The target is a DUF3237 family protein from Thiospirochaeta perfilievii, or possibly one domain of it. Its binding site combines largely hydrophobic strands with loops bearing both charged and nonpolar side chains.

Target sequence: MEYMDNANWQEVIKIDVNITNIEKVESNNSQVVMISFDGTASGEFFNGSILPGAVDTQKQISDKMLSLSARYILSGKDFMDQNCKIFIENNGIVKEGDNIFYATPKILTDSTNLKWLESASLESHVIPHKNGVEVLIFSTQYK

Starting design, a helical minibinder of 64 residues: MDLSKFIDKNNLSPASLAYSEGQIFLYFKGAVRKAHNGKISDEEVSRLAQELLDELKREVERRQ

Computed backbone of the complex, before any changes:
């Protein structure tokens, strides 16, 4: 189990998620929801926007488990003012009693200045917002 | 369950509720099962959790 210590966590990206569409399919005791979104990203290390195709697929996989799969690409500029893209993937299983506002995302980027995010210990906090959610990504392995 | 407290604690809006609906439903199922000490059928758990979710949706909308 990874232990959280807020004294060492630094916010690296703030993402303002605006929900644009929600589609559902129901089959007997199963449900899949696909949530489309757009928005922007900001912070000390990167500023940009969410590219088309961003989606969170949420699937009821059993009576007690929900699968989450959020995938999106950010396009913008890193802190050295270089154009770059950041792929963010947040896959997980939510069970009864789990914290619904924390996740461990994974990042892939073509920015040489931000490459360290690919191997960093990351945690995201999801904060409800009027038009969607705000996602704060934190790291303990700032270069 | 105190749905007004739940809304305030999680700062729910129609959009954030829609985003988290599946997670909230699963949370409600867990709460229902705990309140009955596990002495309740899966079908009844789902029915009661859905009633809570429907009421939550109405209350969130009412506050707009």
């Amino acid at each position: 189990m990874e232990y959280m210590d807020n004294a060492n966590w630094q916010e690296v990206i703030k993402i303002d998620v605006n929900i644009t569409n929600i589609e559902k399919v129901e089959s007997n005791n199963s449900q899949v929801v696909m949530i489309s979104f757009d928005g922007t990203a900001s912070g000390e290390f990167f500023n940009g926007s969410i590219l088309p195709g961003a989606v969170d697929t949420q699937k009821q996989i059993s009576d007690k488990m929900l699968s989450l799969s959020a995938r999106y690409i950010l396009s913008g500029k890193d802190f050295m003012d270089q154009n770059c893209k950041i792929f963010i993937e947040n896959n997980g299983i939510v069970k009864e009693g789990d914290n619904i506002f924390y996740a461990t995302p994974k990042i892939l980027t073509d920015s040489t200045n931000l490459k360290w995010l690919e191997s960093a210990s990351l945690e995201s906090h999801v904060i409800p917002h009027k038009n969607g959610v705000e996602v704060l990504i934190f790291s303990t392995q700032y270069k | 369950m105190d749905l007004s407290k739940f809304i305030d604690k999680n700062n729910l809006s129609p959009a954030s509720l829609a985003y988290s609906e599946g997670q909230i439903f699963l949370y409600f199922k867990g709460a229902v099962r705990k309140a009955h000490n596990g002495k309740i059928s899966d079908e009844e758990v789902s029915r009661l959790a859905q009633e809570l979710l429907d009421e939550l949706k109405r209350e969130v909308e009412r506050r707009q």

The binder lays its second helix across this site. Each mutant is compared with the parent sequence, meaning the best design so far. All structures and binding effects are model predictions, and experiments might show something different.

## Mutant 1: K29Y

K29Y, in helix 2, leaves predicted binding unchanged. Lys29 hydrogen-bonds to the backbone of target Asp63, whereas tyrosine packs against target Asp63, Lys64 and Glu96. Elsewhere, binder Phe25 and Ser46 engage target Asp63, and binder Asp42 forms a salt bridge with target Lys64, but binder Gln23 loses target Leu68. These changes apparently balance.

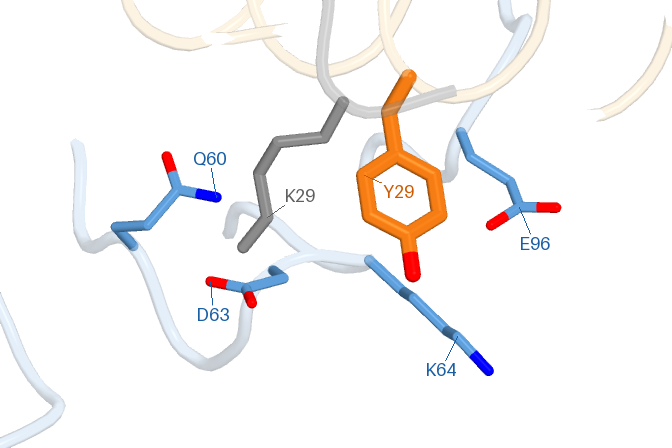
K29Y with target Gln60, Asp63, Lys64 and Glu96; close-ups show the old side chain in gray, the new one in orange and target residues in blue. Dashes in these pictures mark polar contacts in a single prediction; some don't hold up in repeat predictions, and the text doesn't count them.

## Mutant 2: Y19E

With Y19E, the modelled interaction gets much weaker, and no reliable binding pose emerges. Tyr19, in helix 2, rests on target Ile19, Ile35 and Val133 and hydrogen-bonds to target Asp56. Glutamate would put a negative charge among hydrophobic groups and near another carboxylate, probably a costly combination.

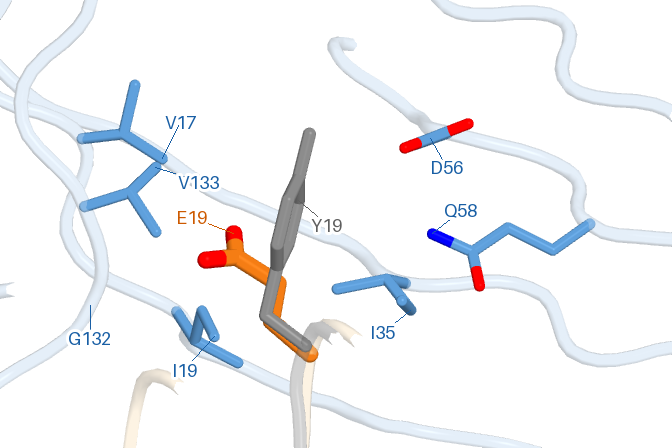
Y19E overlaid on the parent's pose, with target Ile19, Ile35, Asp56 and Val133.

## Mutant 3: Q23P

Predicted binding is about the same with Q23P. Gln23, in helix 2, lies against target Leu66, Leu68 and Ile100. Proline keeps Leu66 and Ile100, while binder Leu26 loses target Glu96. Proline usually strains a helix, but its nonpolar ring may suit this patch enough to compensate.

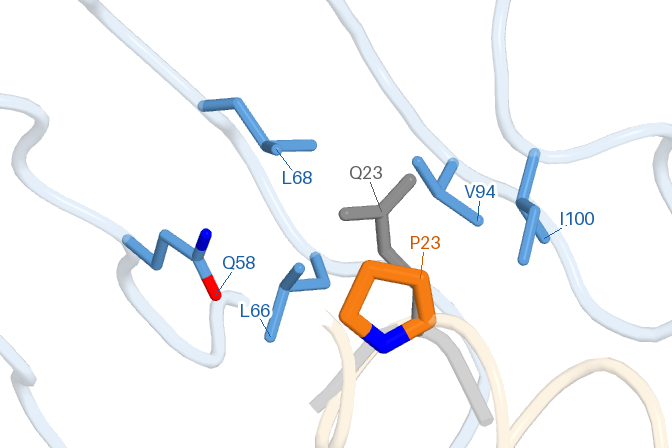
Q23P with target Leu66, Leu68, Val94 and Ile100.

## Mutant 4: K29A

K29A is computed to be favorable. Alanine gives up the hydrogen bond to target Asp63 and packs against target Glu96. Binder Phe25, Ser46 and Asp42 gain the same contacts as in K29Y, so those alone cannot explain the improvement. A small, helix-favoring residue may simply fit more easily. This mutant becomes the parent sequence.

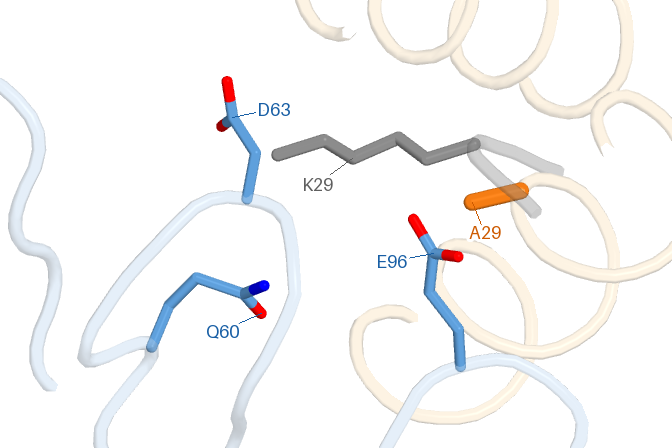
K29A with target Gln60, Asp63 and Glu96.

## Mutant 5: L12Q

L12Q sharply reduces predicted binding, leaving no dependable pose. In the current parent, Leu12 sits in the loop before helix 2 and packs against target Pro128. A polar amide is probably a poor replacement for this hydrophobic contact, which may also steady the loop.

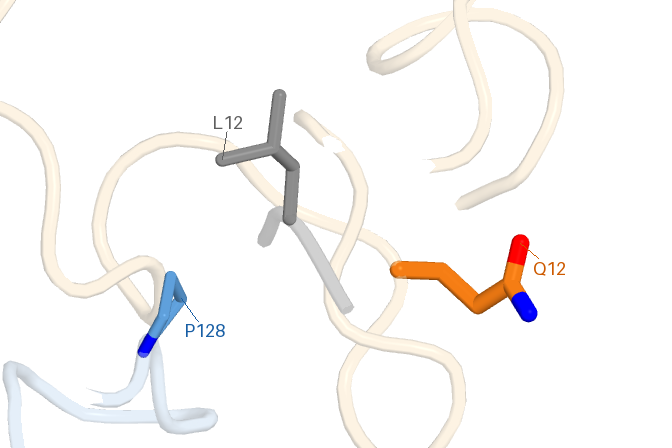
L12Q overlaid on the parent's pose, with target Pro128.

## Mutant 6: S16Q

The modelled interaction gets weaker with S16Q, early in helix 2. Glutamine retains serine's contact with target Pro128 and adds a hydrogen bond to the backbone of target His129. However, binder Ser13 loses its own bond to that backbone and its packing against target Lys130, and binder Leu12 leaves Pro128. The longer side chain seems to displace its neighbors.

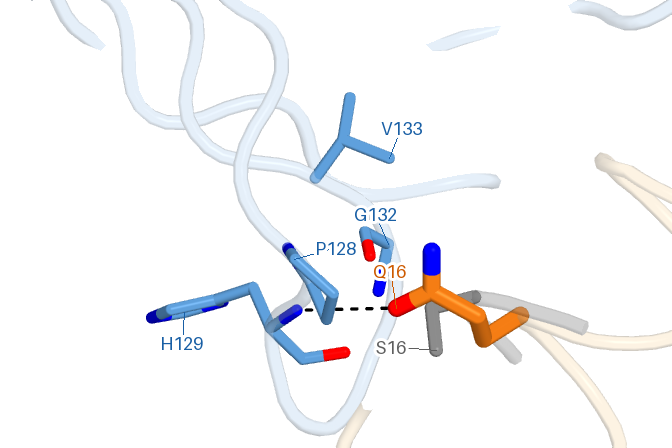
S16Q with target Pro128, His129, Gly132 and Val133.

## Mutant 7: L26S

L26S is computed to be unfavorable. Leu26, in helix 2, nestles among target Lys64, Met65, Leu66, Val94, Lys95 and Glu96. Serine preserves only a backbone hydrogen bond to target Gly97, and binder Phe25 and Ser46 lose target Asp63. A small polar residue probably leaves this space underfilled.

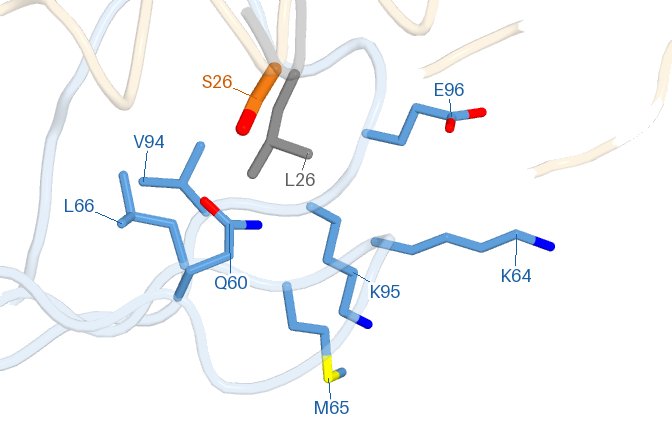
L26S with target Lys64, Met65, Leu66, Val94, Lys95 and Glu96.

## Mutant 8: E21K

E21K has little effect on predicted binding. The substitution, in helix 2, replaces a salt bridge to target Lys24 with a pair of nearby positive charges. Water may screen these charges enough that neither arrangement matters much.

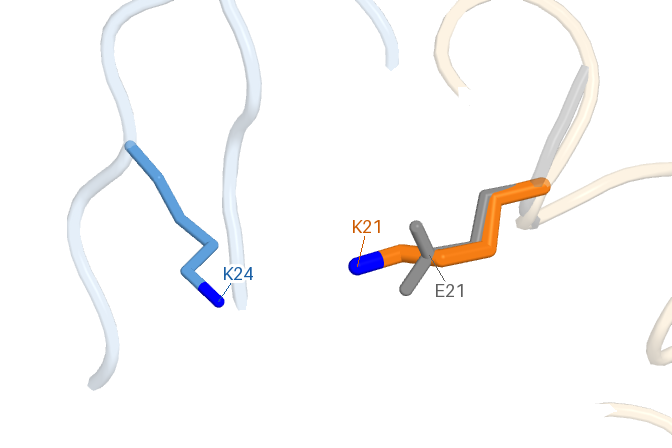
E21K with target Lys24.

## Mutant 9: Y19F

Y19F leaves the modelled interaction essentially as strong as before. Phenylalanine loses the hydrogen bond to target Asp56, but keeps the packing against target Ile19, Ile35 and Val133 and the backbone hydrogen bond to target Gln58. Together with Y19E, this suggests that the ring matters more than the hydroxyl.

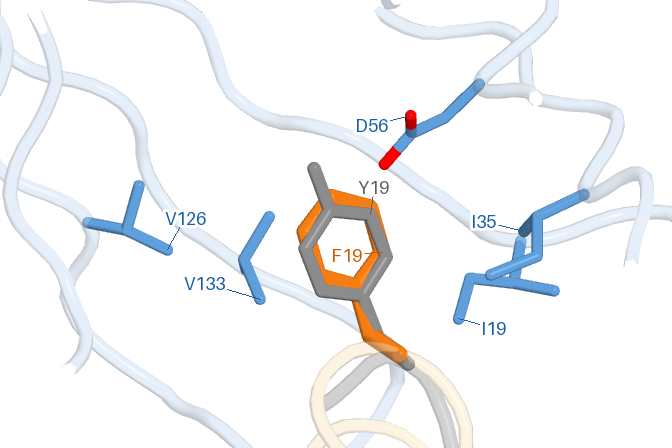
Y19F with target Ile19, Ile35, Asp56, Val126 and Val133.

## Mutant 10: F6S

With F6S, in helix 1, predicted binding is unchanged. Phenylalanine only grazes target Ile100, and serine is similarly marginal to target Phe101. Binder Phe25 and Ser46 lose target Asp63 without evident cost, suggesting that these contacts, like position 6, contribute little.

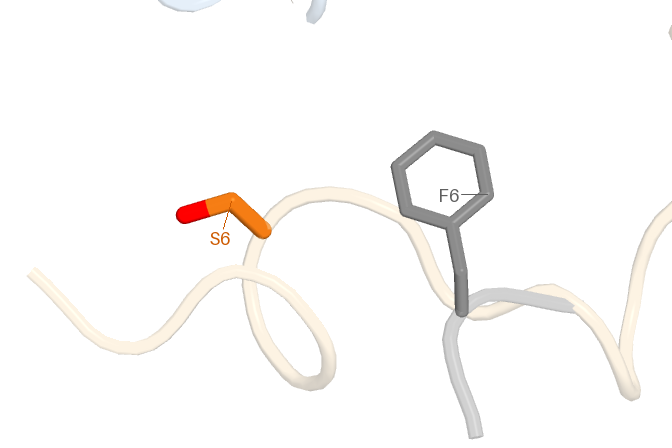
F6S, with the old binder overlaid on the new pose and no target residue close enough to draw.

## Mutant 11: Q23D

Q23D is computed to be strongly unfavorable, and the binder has no convincing pose. Gln23 in this parent touches target Leu66, Leu68, Val94 and Ile100. Since glutamine and proline are both accepted, the likely problem is the cost of removing water from a charged group on this hydrophobic surface.

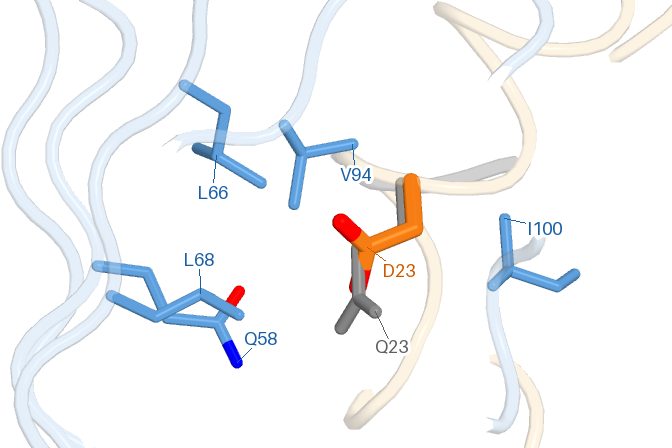
Q23D overlaid on the parent's pose, with target Leu66, Leu68, Val94 and Ile100.

## Mutant 12: Q23M

Q23M makes no appreciable difference to predicted binding. Methionine packs against target Val94 and Ile100 but lacks glutamine's contacts with target Leu66 and Leu68. The position seems to accept varied uncharged residues without rewarding hydrophobicity alone.

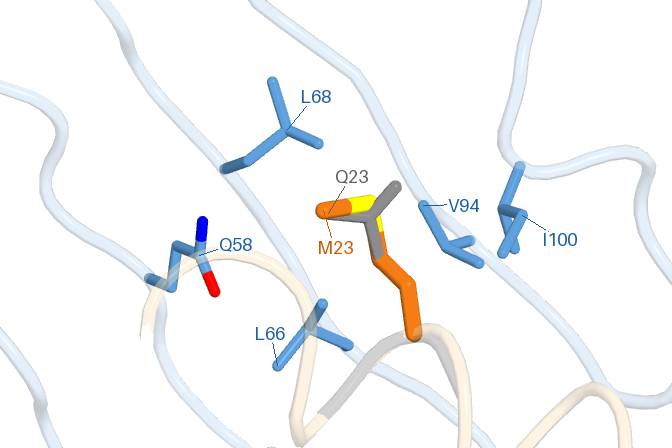
Q23M with target Leu66, Leu68, Val94 and Ile100.

## Mutant 13: S20F

The modelled interaction gets stronger with S20F, in helix 2. Serine scarcely reaches target Phe101, whereas phenylalanine packs against target Phe101, Val126, Pro128 and Val133. Binder Tyr19 also gains target Val126. The ring appears to cover hydrophobic surface that serine leaves unused. This mutant, carrying K29A and S20F, is the new parent sequence.

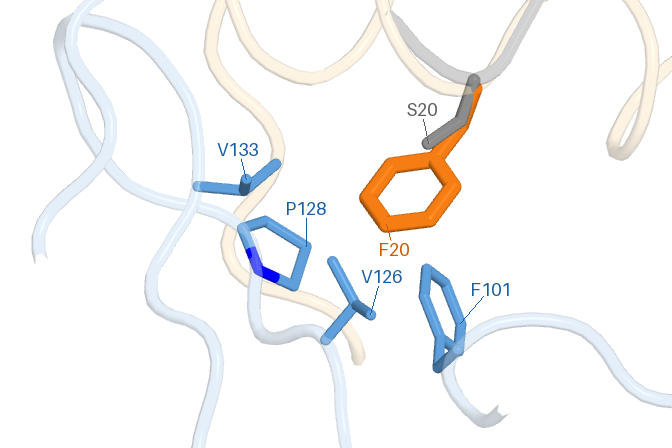
S20F with target Phe101, Val126, Pro128 and Val133.

## Mutant 14: L12F

Predicted binding is improved by L12F. Phenylalanine keeps leucine's contact with target Pro128 and extends to target Phe101, while binder Phe20 gains target Ile100. Binder Tyr19 loses target Ile19 and Asp56, and binder Gln23 loses target Val94, but the enlarged aromatic cluster apparently outweighs these losses. L12F joins the parent sequence.

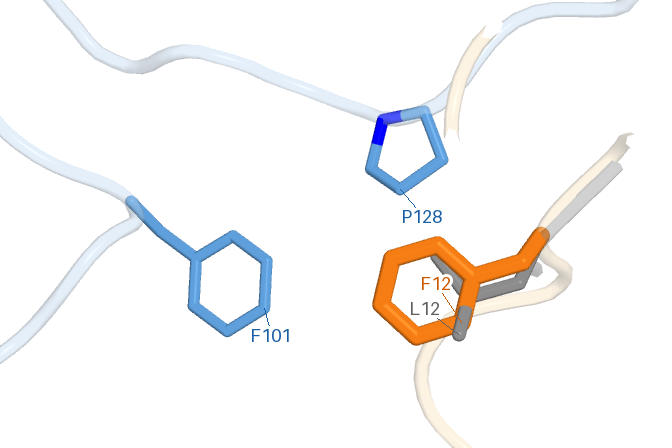
L12F with target Phe101 and Pro128.

## Mutant 15: N37G

N37G leaves predicted binding unchanged. Neither asparagine nor glycine makes a persistent target contact from this binder loop, which probably explains the indifference.

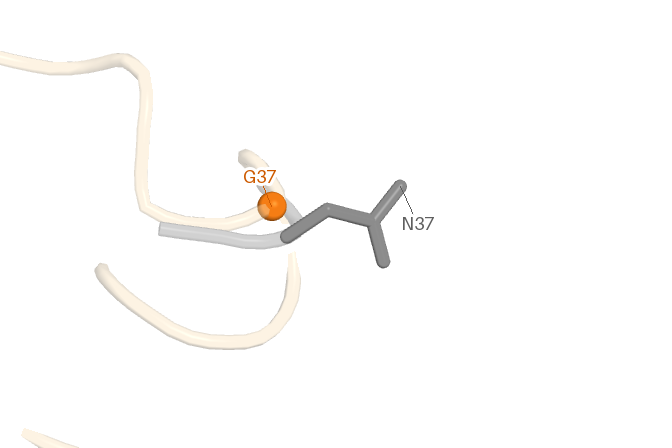
N37G, with no target residue close enough to draw.

## Mutant 16: A29K

The modelled interaction holds steady with A29K, which restores the original residue. Lysine keeps alanine's packing against target Glu96 and adds a salt bridge to it, along with a hydrogen bond to the backbone of target Asp63. Binder Asp42, however, loses its salt bridge with target Lys64. Alanine stays in the parent sequence, but its earlier advantage seems to depend on context, for reasons the contacts do not reveal.

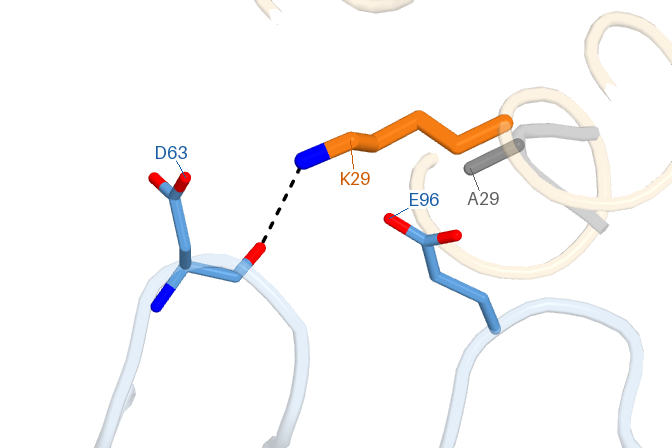
A29K with target Asp63 and Glu96.

## Mutant 17: N10K

N10K, in helix 1, reduces predicted binding. Both residues pack against target Phe101. Binder Phe25 and Ser46 regain target Asp63, while binder Phe20 loses target Ile100. A long, charged side chain may disturb the aromatic cluster, although the contacts do not settle the cause.

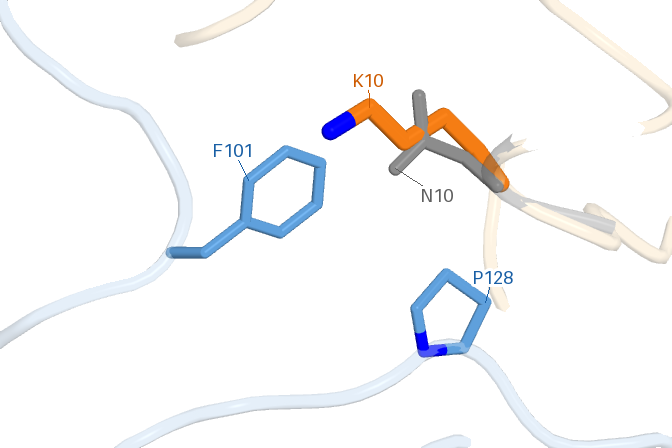
N10K with target Phe101 and Pro128.

## What the target wants from a binder

The best design carries K29A, S20F and L12F. Its predicted binding is greatly improved over the start, and its interface is modelled with confidence.

Final sequence: MDLSKFIDKNNFSPASLAYFEGQIFLYFAGAVRKAHNGKISDEEVSRLAQELLDELKREVERRQ

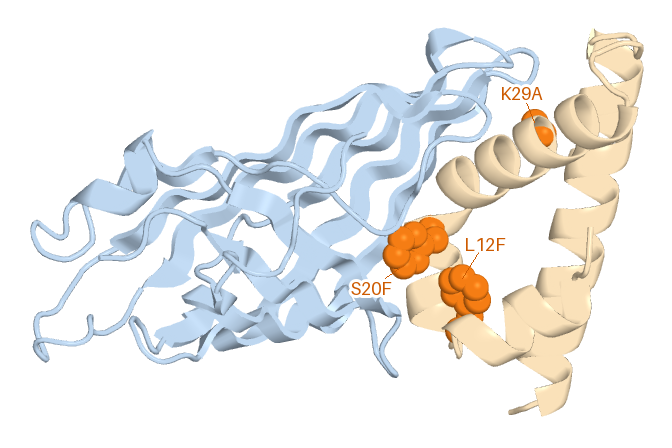
The final complex, with the target in pale blue, the binder in pale orange and side chains that differ from the start as orange spheres.

The predictions favor hydrophobic packing above all. Phenylalanines at binder positions 12 and 20 cover the target surface around Phe101 and Pro128. Position 19 suits an aromatic ring, with or without a hydroxyl, beside target Val133, and position 26 suits a sizable nonpolar residue such as leucine against target Leu66 and Val94.

Around these anchors, the predictions favor a small residue at binder position 16, an uncharged one at 23 and asparagine over lysine at 10. Alanine at 29 helps only in some contexts, while positions 6, 21 and 37 tolerate the substitutions tried. The changes to avoid are negative charge at 19 or 23, polar replacements at 12 or 26, and added bulk at 16. Extra hydrogen bonds and salt bridges do not by themselves ensure a stronger modelled interaction.